An antibody against this ArsR/SmtB family transcription factor faces a mixed chemical problem. The site combines hydrophobic side chains on helices and strands with a turn rich in charged residues, so a binder has to cover greasy surface without burying charges that have no partner. All structures and binding effects described here are computed, and none comes from an experiment.

Target sequence: MVISCNPLSIEEAAQGFAAIGSQARLSVVLALVRAGRSGLSVGDIQARTGMAASTLAHHLRFLASAGLIEQEKDGRSVINRRGL

Starting antibody Fv: VH: EVQLQQSGAELVRPGSSVKISCKGSGYDFEIYYMNWVKQRPGQGLEWIGQILPIFDMINYNGKFKGKATLTADKSSSTAYMQLSSLTSEDSAVYFCASVMDSPGTGEEFWGQGTSVTVSS VL: DIVLTQSPASLTVSLGQRATISCRASESVRRGSYDYMHWYQQKPGQPPKLLIYRASNLASGIPARFSGSGSRTDFTLTINPVEADDVATYYCQQSRSDTETFGGGTKLEIK

Folding the sequences together gives this model.
Amino acid sequence: MVISCNPLSIEEAAQGFAAIGSQARLSVVLALVRAGRSGLSVGDIQARTGMAASTLAHHLRFLASAGLIEQEKDGRSVINRRGL
Amino acid sequence: EVQLQQSGAELVRPGSSVKISCKGSGYDFEIYYMNWVKQRPGQGLEWIGQILPIFDMINYNGKFKGKATLTADKSSSTAYMQLSSLTSEDSAVYFCASVMDSPGTGEEFWGQGTSVTVSS
Amino acid sequence: DIVLTQSPASLTVSLGQRATISCRASESVRRGSYDYMHWYQQKPGQPPKLLIYRASNLASGIPARFSGSGSRTDFTLTINPVEADDVATYYCQQSRSDTETFGGGTKLEIK
Repeated sequence: MVISCNPLSIEEAAQGFAAIGSQARLSVVLALVRAGRSGLSVGDIQARTGMAASTLAHHLRFLASAGLIEQEKDGRSVINRRGL
Repeated sequence: EVQLQQSGAELVRPGSSVKISCKGSGYDFEIYYMNWVKQRPGQGLEWIGQILPIFDMINYNGKFKGKATLTADKSSSTAYMQLSSLTSEDSAVYFCASVMDSPGTGEEFWGQGTSVTVSS
Repeated sequence: DIVLTQSPASLTVSLGQRATISCRASESVRRGSYDYMHWYQQKPGQPPKLLIYRASNLASGIPARFSGSGSRTDFTLTINPVEADDVATYYCQQSRSDTETFGGGTKLEIK
């Protein structure tokens, strides 16, 4: 089953990821849920999750391609938010 | 300690190309924008563009499209800028700069600059 | 592109006085809750140094005698009191748009 561009809440999507065994990916999703509309920069996510940059990059690519998060230039940084 | 170390000065002929580098250390290179800025002698600052290595996201100043090409090698934490079809107008100091932000902080680091001189 | 117009082009002040530098943007640099206008100091032979980010926030390690104000299109850098170490060129810079731009610069001199 593919989860993409679905109006599901980010909490519901995070439960789906937990069911497929990605605890690291779940921690990223939960950090973004806690941040809400403000979103988080990549560095903020790294600080909160403790992930190495390459590991975080893989999860962000997956989440973005699945439509679960979106990315926006915010001044000089990139902000990650849950998808609409 | 965060450092951005740029490659050395370049003396090049008109019509040629040059590729300058900016190596980041002491931080997670791939997750922050790397910016490039031009400054001709006695002139102001001119933004060339930026690259976000993690997603290969690149924004160019339209003036520099076709002139500058930005790339990054994540494995070596090094950003590159190639300047093509060089003219005397390209003689300048070129800076790289990276912004390490979280909400409410303003940390920004600059390379020492790379001088490019285009002469016949 | 968002054009930034700085004034004055040069400014001479006495030690201990207030210096005020203006930056006007051709269109708003506001996005959401933030104004994406920044101020830099540059001394000859050195890279630029960030002073103020997002209009009014003092960058790390910058003395409190530097301050920024304004919103949307009209911004001001204030140096009060001016000290000898402040002799430099000052630039505004916006990052609201995908193409970032700098102002033309303002030279500050001490008489």

Heavy and light chain residues carry the prefixes H: and L:, and target residues have none. Numbering is sequential along each chain. Each variant is compared with the parent, the best design so far.

H:Y33F/H:F55Y/L:D98N scores above the starting design and becomes the parent. In CDR-H1, H:F33 covers R76, S77 and V78 just as the tyrosine did. In CDR-H2, H:Y55 gives up contact with L60 and R61 but stays against Q71 and hydrogen-bonds to N80, a plausible benefit of its hydroxyl. CDR-L3 residue L:98 only grazes K73 in either form.

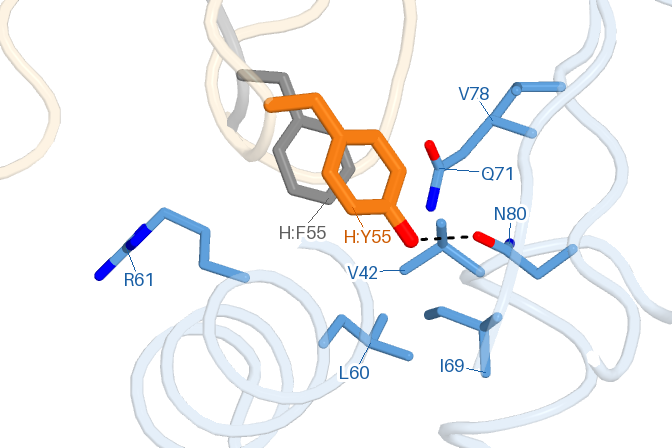
H:F55Y beside L60, Q71 and N80, with the old side chain gray, the new one orange and target residues blue. Dashes in these pictures mark polar contacts in a single prediction; the text goes by what most predictions agree on, which may be fewer bonds.

With H:L52F/L:R31K/L:Y36F, predicted affinity increases sharply, and all three swaps carry forward. The leucine at H:52 met only V78, whereas the larger ring spans V42 and V78, probably burying more hydrophobic surface. In CDR-L1, L:K31 preserves the salt bridge to E72 and the hydrogen bond to the K73 backbone. L:F36 still lies against D74 and G75, without the tyrosine's hydrogen bond to D74.

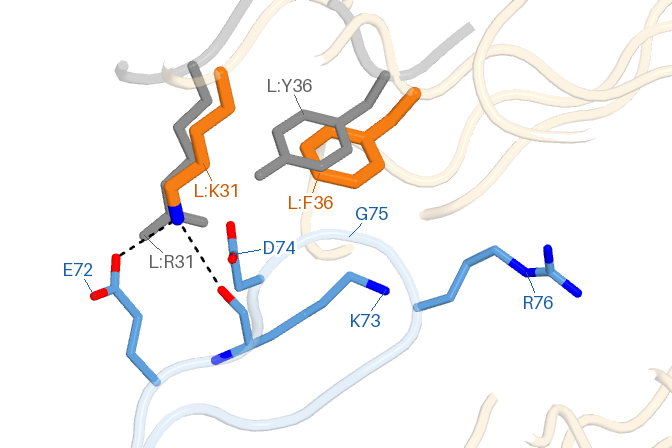
L:R31K and L:Y36F beside the target stretch from E72 to R76.

H:I31F/H:I54M/H:D101P scores far below the parent. No reliable binding arrangement emerges, so the new contacts are unknown. In the parent, both isoleucines touch V42, H:I54 also meets A57 and R61, and H:D101 in CDR-H3 rests against R76. A bulky ring might crowd the helical surface, or proline might distort the loop.

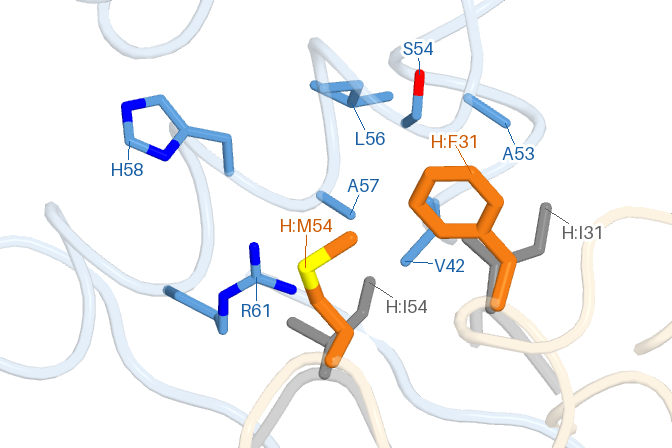
H:I54M and H:I31F laid onto the parent's pose, near V42, A53, A57 and R61.

The modelled interaction gets much weaker with H:D28S/H:E107P/L:F36P. H:S28 keeps the contact with A53, but L:P36 leaves D74 and G75, and H:P107 loses a faint touch on R76. Despite some new contacts elsewhere, H:F33 slips off R76 and S77, and H:F52 off V42. Proline restricts the backbone, so altered loop shapes could explain these wider losses.

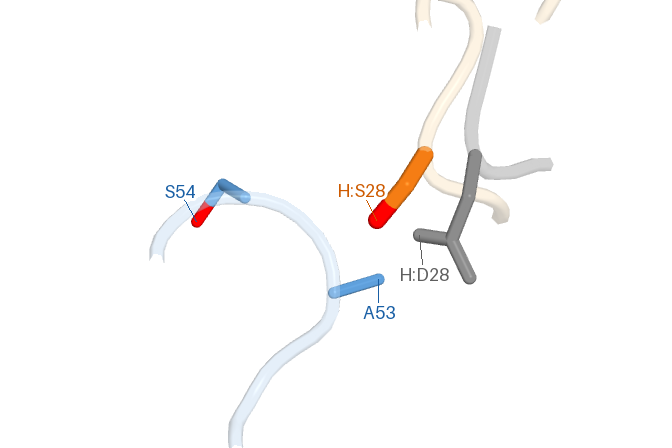
H:D28S next to A53 and S54.

H:D101Q/L:K31N/L:H38D leaves predicted affinity about the same, and the parent stays. L:D38 turns a simple contact with R76 into a salt bridge, while H:Q101 leaves that arginine and just brushes S77. L:N31 trades the bonds to E72 and K73 for a hydrogen bond to D74. The polar gains and losses may cancel.

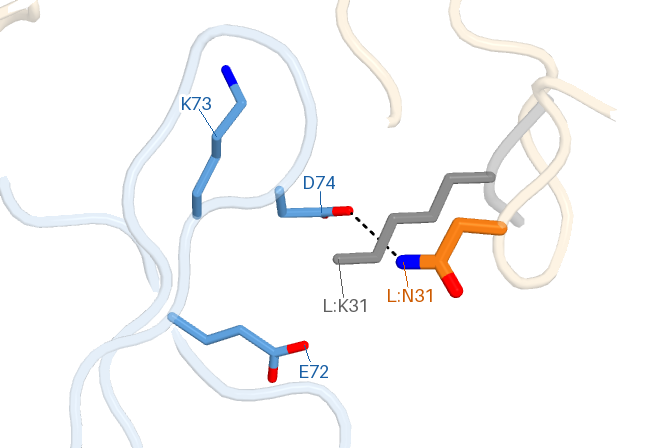
L:K31N near E72, K73 and D74.

H:F33L/H:I54D/L:S97D is predicted to diminish binding greatly, and the complex cannot be modelled with confidence. It removes the ring that covers K73, R76, S77 and V78, and puts a charge where H:I54 meets the nonpolar V42 and A57. Either could be costly, even with R61 near the new aspartate. L:S97 had only a marginal contact with K73.

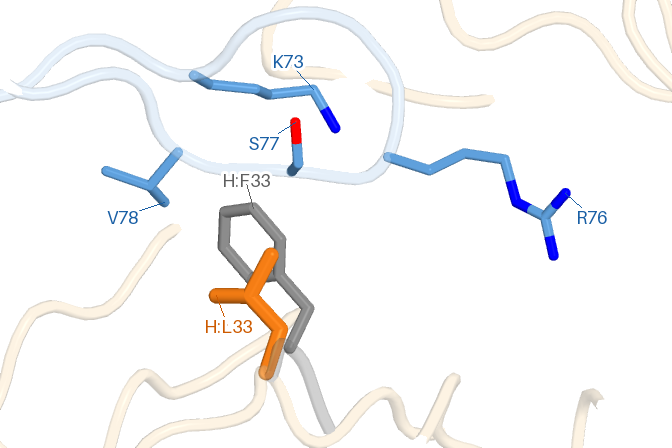
H:F33L laid onto the parent's pose, with K73, R76, S77 and V78.

H:Y55F/H:D101L/H:E107F is far inferior by the score, again without a dependable pose. The parent's H:Y55 nestles against L60, A64, Q71 and V78, and phenylalanine cannot supply its hydrogen bond to N80. The other swaps replace acids near R76 with hydrophobic groups, which probably suit an arginine less well.

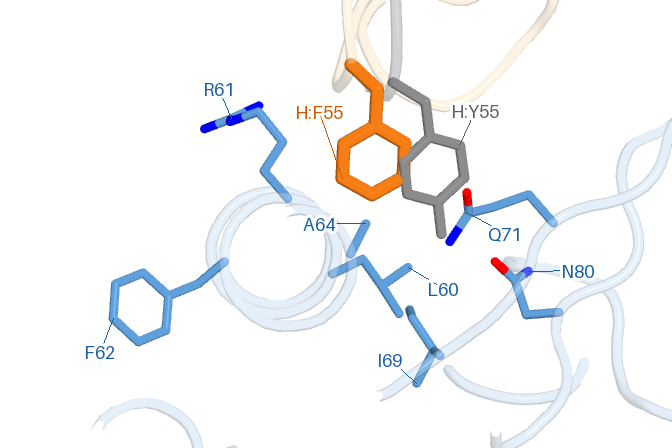
H:Y55F laid onto the parent's pose, near L60, A64, Q71 and N80.

For H:D28N/H:I54L/H:D101E, the modelled interaction gets stronger, making this the new parent. H:L54 retains V42, A57 and R61 and also reaches L60, perhaps because leucine branches farther from the backbone. H:E101, one methylene longer than aspartate, forms a salt bridge with R76. Both are plausible gains, while H:N28 loosens the contact with A53.

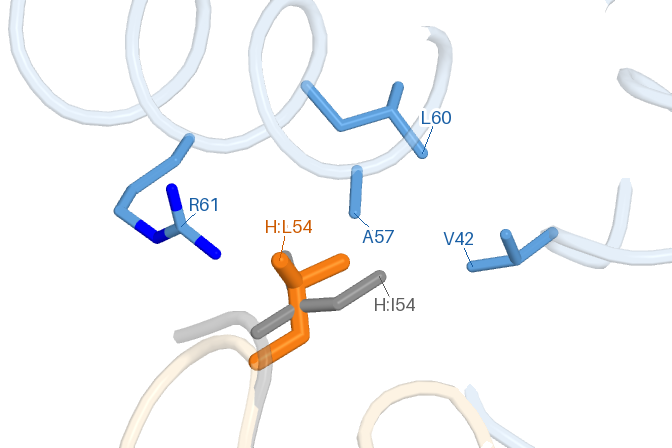
H:I54L among V42, A57, L60 and R61.

Predicted affinity decreases steeply with H:N28R/H:F52Q/H:Y55F. H:R28 rests on A53 and S54, but the polar H:Q52 keeps only V78, giving up V42. H:F55 remains in its hydrophobic surroundings without the bond to N80. H:L54 also loses L60, and H:E101 its salt bridge, suggesting that the disturbance spreads beyond the swapped residues.

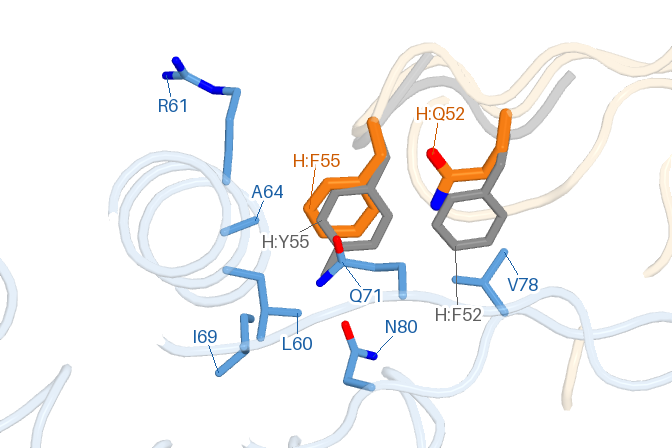
H:Y55F and H:F52Q near L60, Q71, V78 and N80.

H:F52L/L:F36I/L:N98D falls far below the parent in score and yields no trustworthy pose. It removes the ring spanning V42 and V78 together with the ring over D74 and G75, while L:N98 was only skimming K73. Leucine at H:52 previously reached V78 alone, so poorer hydrophobic coverage is one possible cause.

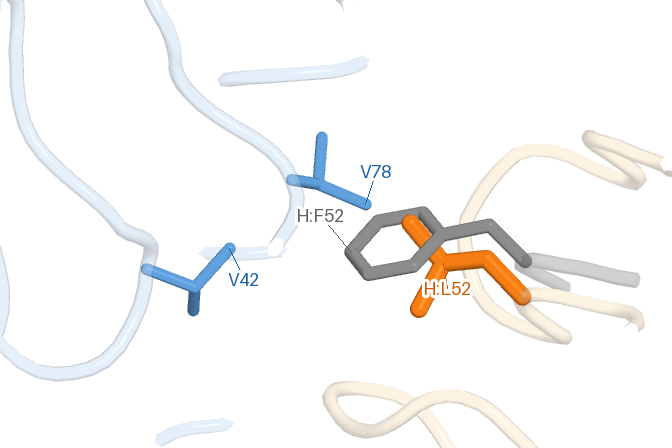
H:F52L with V42 and V78.

H:F52V/L:Q93E is inferior by the score. The small valine touches V78 but falls short of V42, and nearby H:L54 loses L60. Neither residue at L:93 makes a lasting contact with the target, which points to the missing ring as the likelier cause, although the added charge could act indirectly.

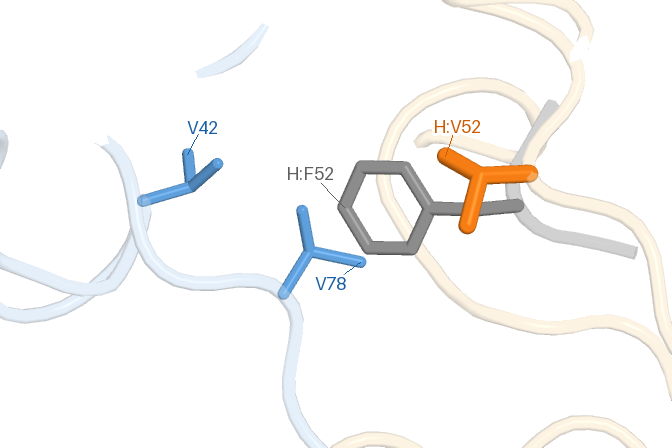
H:F52V with V42 and V78.

The score is essentially unchanged by H:L54I/L:K31S/L:F36E, so the parent stands. H:I54 keeps A57, L60 and R61 but loses V42. L:S31 replaces salt bridges to E72 and D74 with a hydrogen bond to D74, and L:E36 touches G75 while bringing a like charge close to D74. The contacts do not explain why these apparent costs are tolerated.

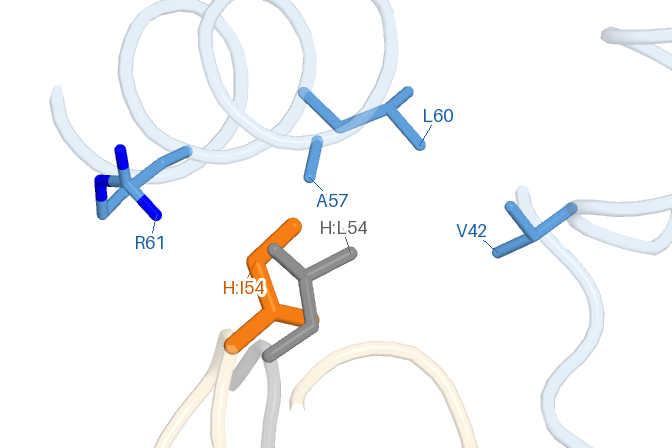
H:L54I near V42, A57, L60 and R61.

H:V99T/L:F36D is predicted to boost binding and becomes the parent. H:T99 lies against R76 as valine did, and L:D36 loses steady contact with the target. The gains appear elsewhere: H:E101 exchanges its R76 salt bridge for contacts with S41 and S77 and a hydrogen bond to the V42 backbone, although L:K31 loses its bridge to E72. Backbone NH groups at the start of a helix suit a carboxylate, so this rearrangement may be the benefit. Neither swap can be credited alone.

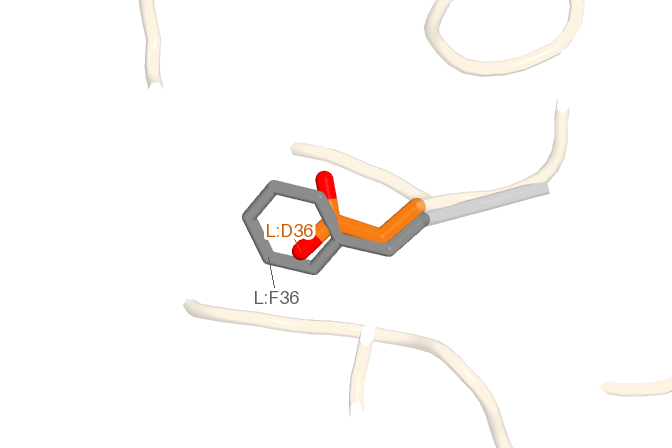
L:F36D, with the old binder laid onto the new pose and no target residue close enough to be drawn.

H:F52L/H:L54F/L:S95T makes the modelled interaction much weaker. H:L52 loses V42 and scarcely reaches V78. H:F54 trades L60 for H58 and adds a backbone hydrogen bond to R61, while H:E30 loses its salt bridge to that arginine. L:T95 keeps the contact with R76. A ring at H:54 apparently does not make up for the one removed from H:52.

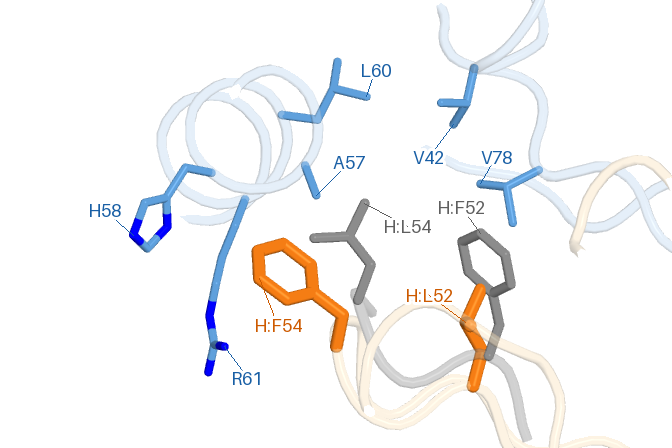
H:L54F and H:F52L near V42, A57, H58, L60, R61 and V78.

Predicted affinity decreases with L:S95Y/L:S97W. L:Y95 touches G75 as well as R76, while L:W97 merely brushes K73 instead of G75. H:E101 loses its hold on S41, V42 and S77, suggesting that extra bulk in CDR-L3 shifts the target away from CDR-H3.

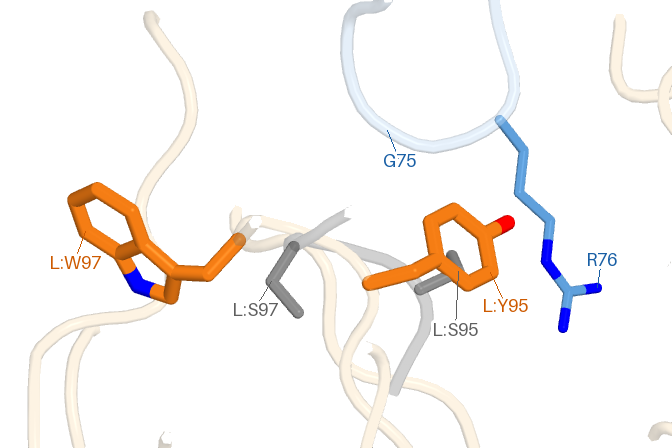
L:S95Y and L:S97W beside G75 and R76.

H:L54M/H:S102Y/L:S95D scores well below the parent, a large loss. H:M54 retains only A57, letting go of L60 and R61. H:Y102 still hydrogen-bonds to R76, but the serine's backbone-to-backbone bond is gone. L:D95 gains a salt bridge to R76 as L:R96 loses one to D74. The new ion pair seems unable to offset the poorer fit.

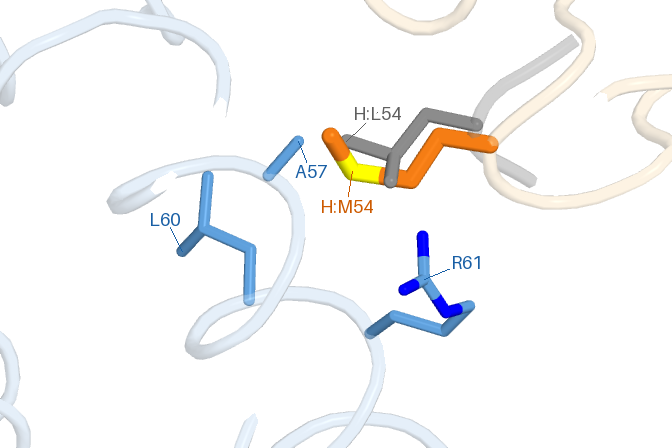
H:L54M near A57, L60 and R61.

H:I31T/L:N98K scores about level with the parent and is not kept. H:T31, branched like isoleucine, still meets V42. L:K98 gives up hydrogen bonds to K73 and the G75 backbone, and H:E101 loses its contacts with S41, V42 and S77. H:F33 regains S77, but that hardly explains the even result.

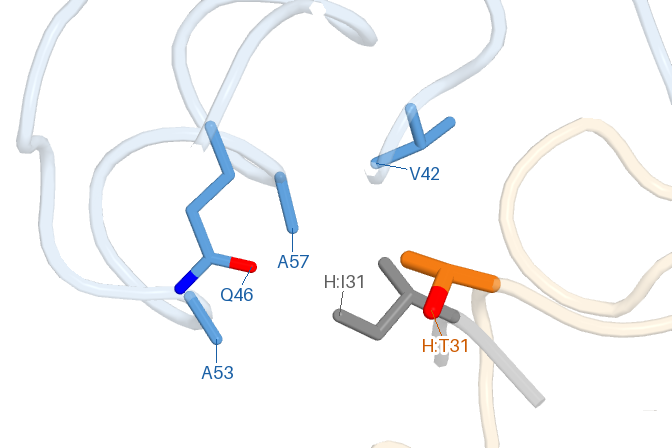
H:I31T near V42, Q46, A53 and A57.

H:F33I/H:E108W/L:N98L is predicted to diminish binding severely. H:I33 covers R76, S77 and V78 but not K73, and H:W108 leans on R76 where glutamate had only grazed it. L:L98 still contacts K73, bonding through its backbone, but loses the bond to G75. L:R96 also loses its bridge to D74. Nonpolar replacements may be a poor match for this charged turn.

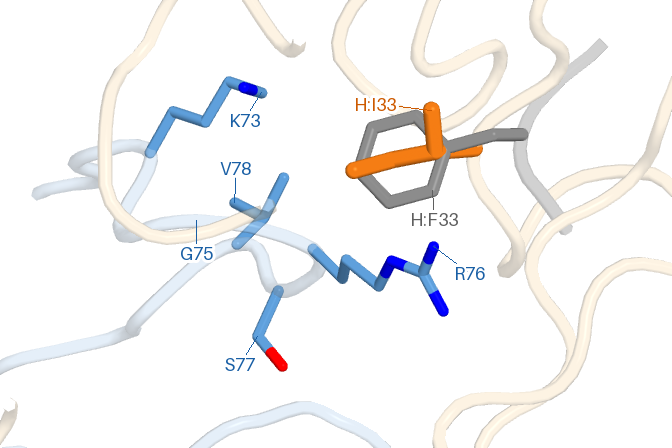
H:F33I beside K73, R76, S77 and V78.

The best design overall is the variant made by H:V99T/L:F36D. It scores far above the start and has a confidently predicted interface. In all, it carries H:D28N/H:Y33F/H:L52F/H:I54L/H:F55Y/H:V99T/H:D101E and L:R31K/L:Y36D/L:D98N.

Final sequence: VH: EVQLQQSGAELVRPGSSVKISCKGSGYNFEIYFMNWVKQRPGQGLEWIGQIFPLYDMINYNGKFKGKATLTADKSSSTAYMQLSSLTSEDSAVYFCASTMESPGTGEEFWGQGTSVTVSS VL: DIVLTQSPASLTVSLGQRATISCRASESVRKGSYDDMHWYQQKPGQPPKLLIYRASNLASGIPARFSGSGSRTDFTLTINPVEADDVATYYCQQSRSNTETFGGGTKLEIK

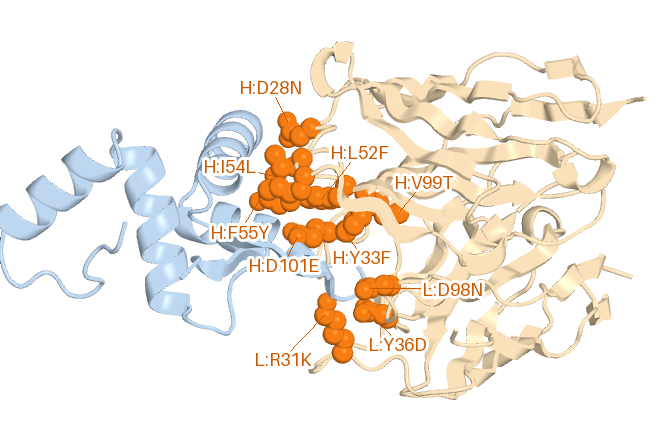
The final complex, with the target pale blue, the binder pale orange and side chains that differ from the start as orange spheres.

On the hydrophobic side of this site, the predictions favor phenylalanine at H:52 spanning V42 and V78, a branched aliphatic residue at H:54 against A57, L60 and R61, and tyrosine at H:55 to combine packing with a hydrogen bond to N80. An aromatic ring at H:33 covers K73, R76 and V78. Around the charged turn, they favor polar partners: glutamate at H:101 near the V42 and G43 backbone, small serines at H:102 and L:95 beside R76, and L:R96 paired with D74. L:31 and H:31 appear more forgiving, and L:36 needs no ring.

The changes to avoid, judging by the predictions, are smaller residues at H:33 or H:52, removal of the H:55 hydroxyl, aspartate, methionine or a ring at H:54, prolines in the binding loops, and bulky groups crowding R76. Because swaps are always tested together, these preferences are inferences from the pattern across variants.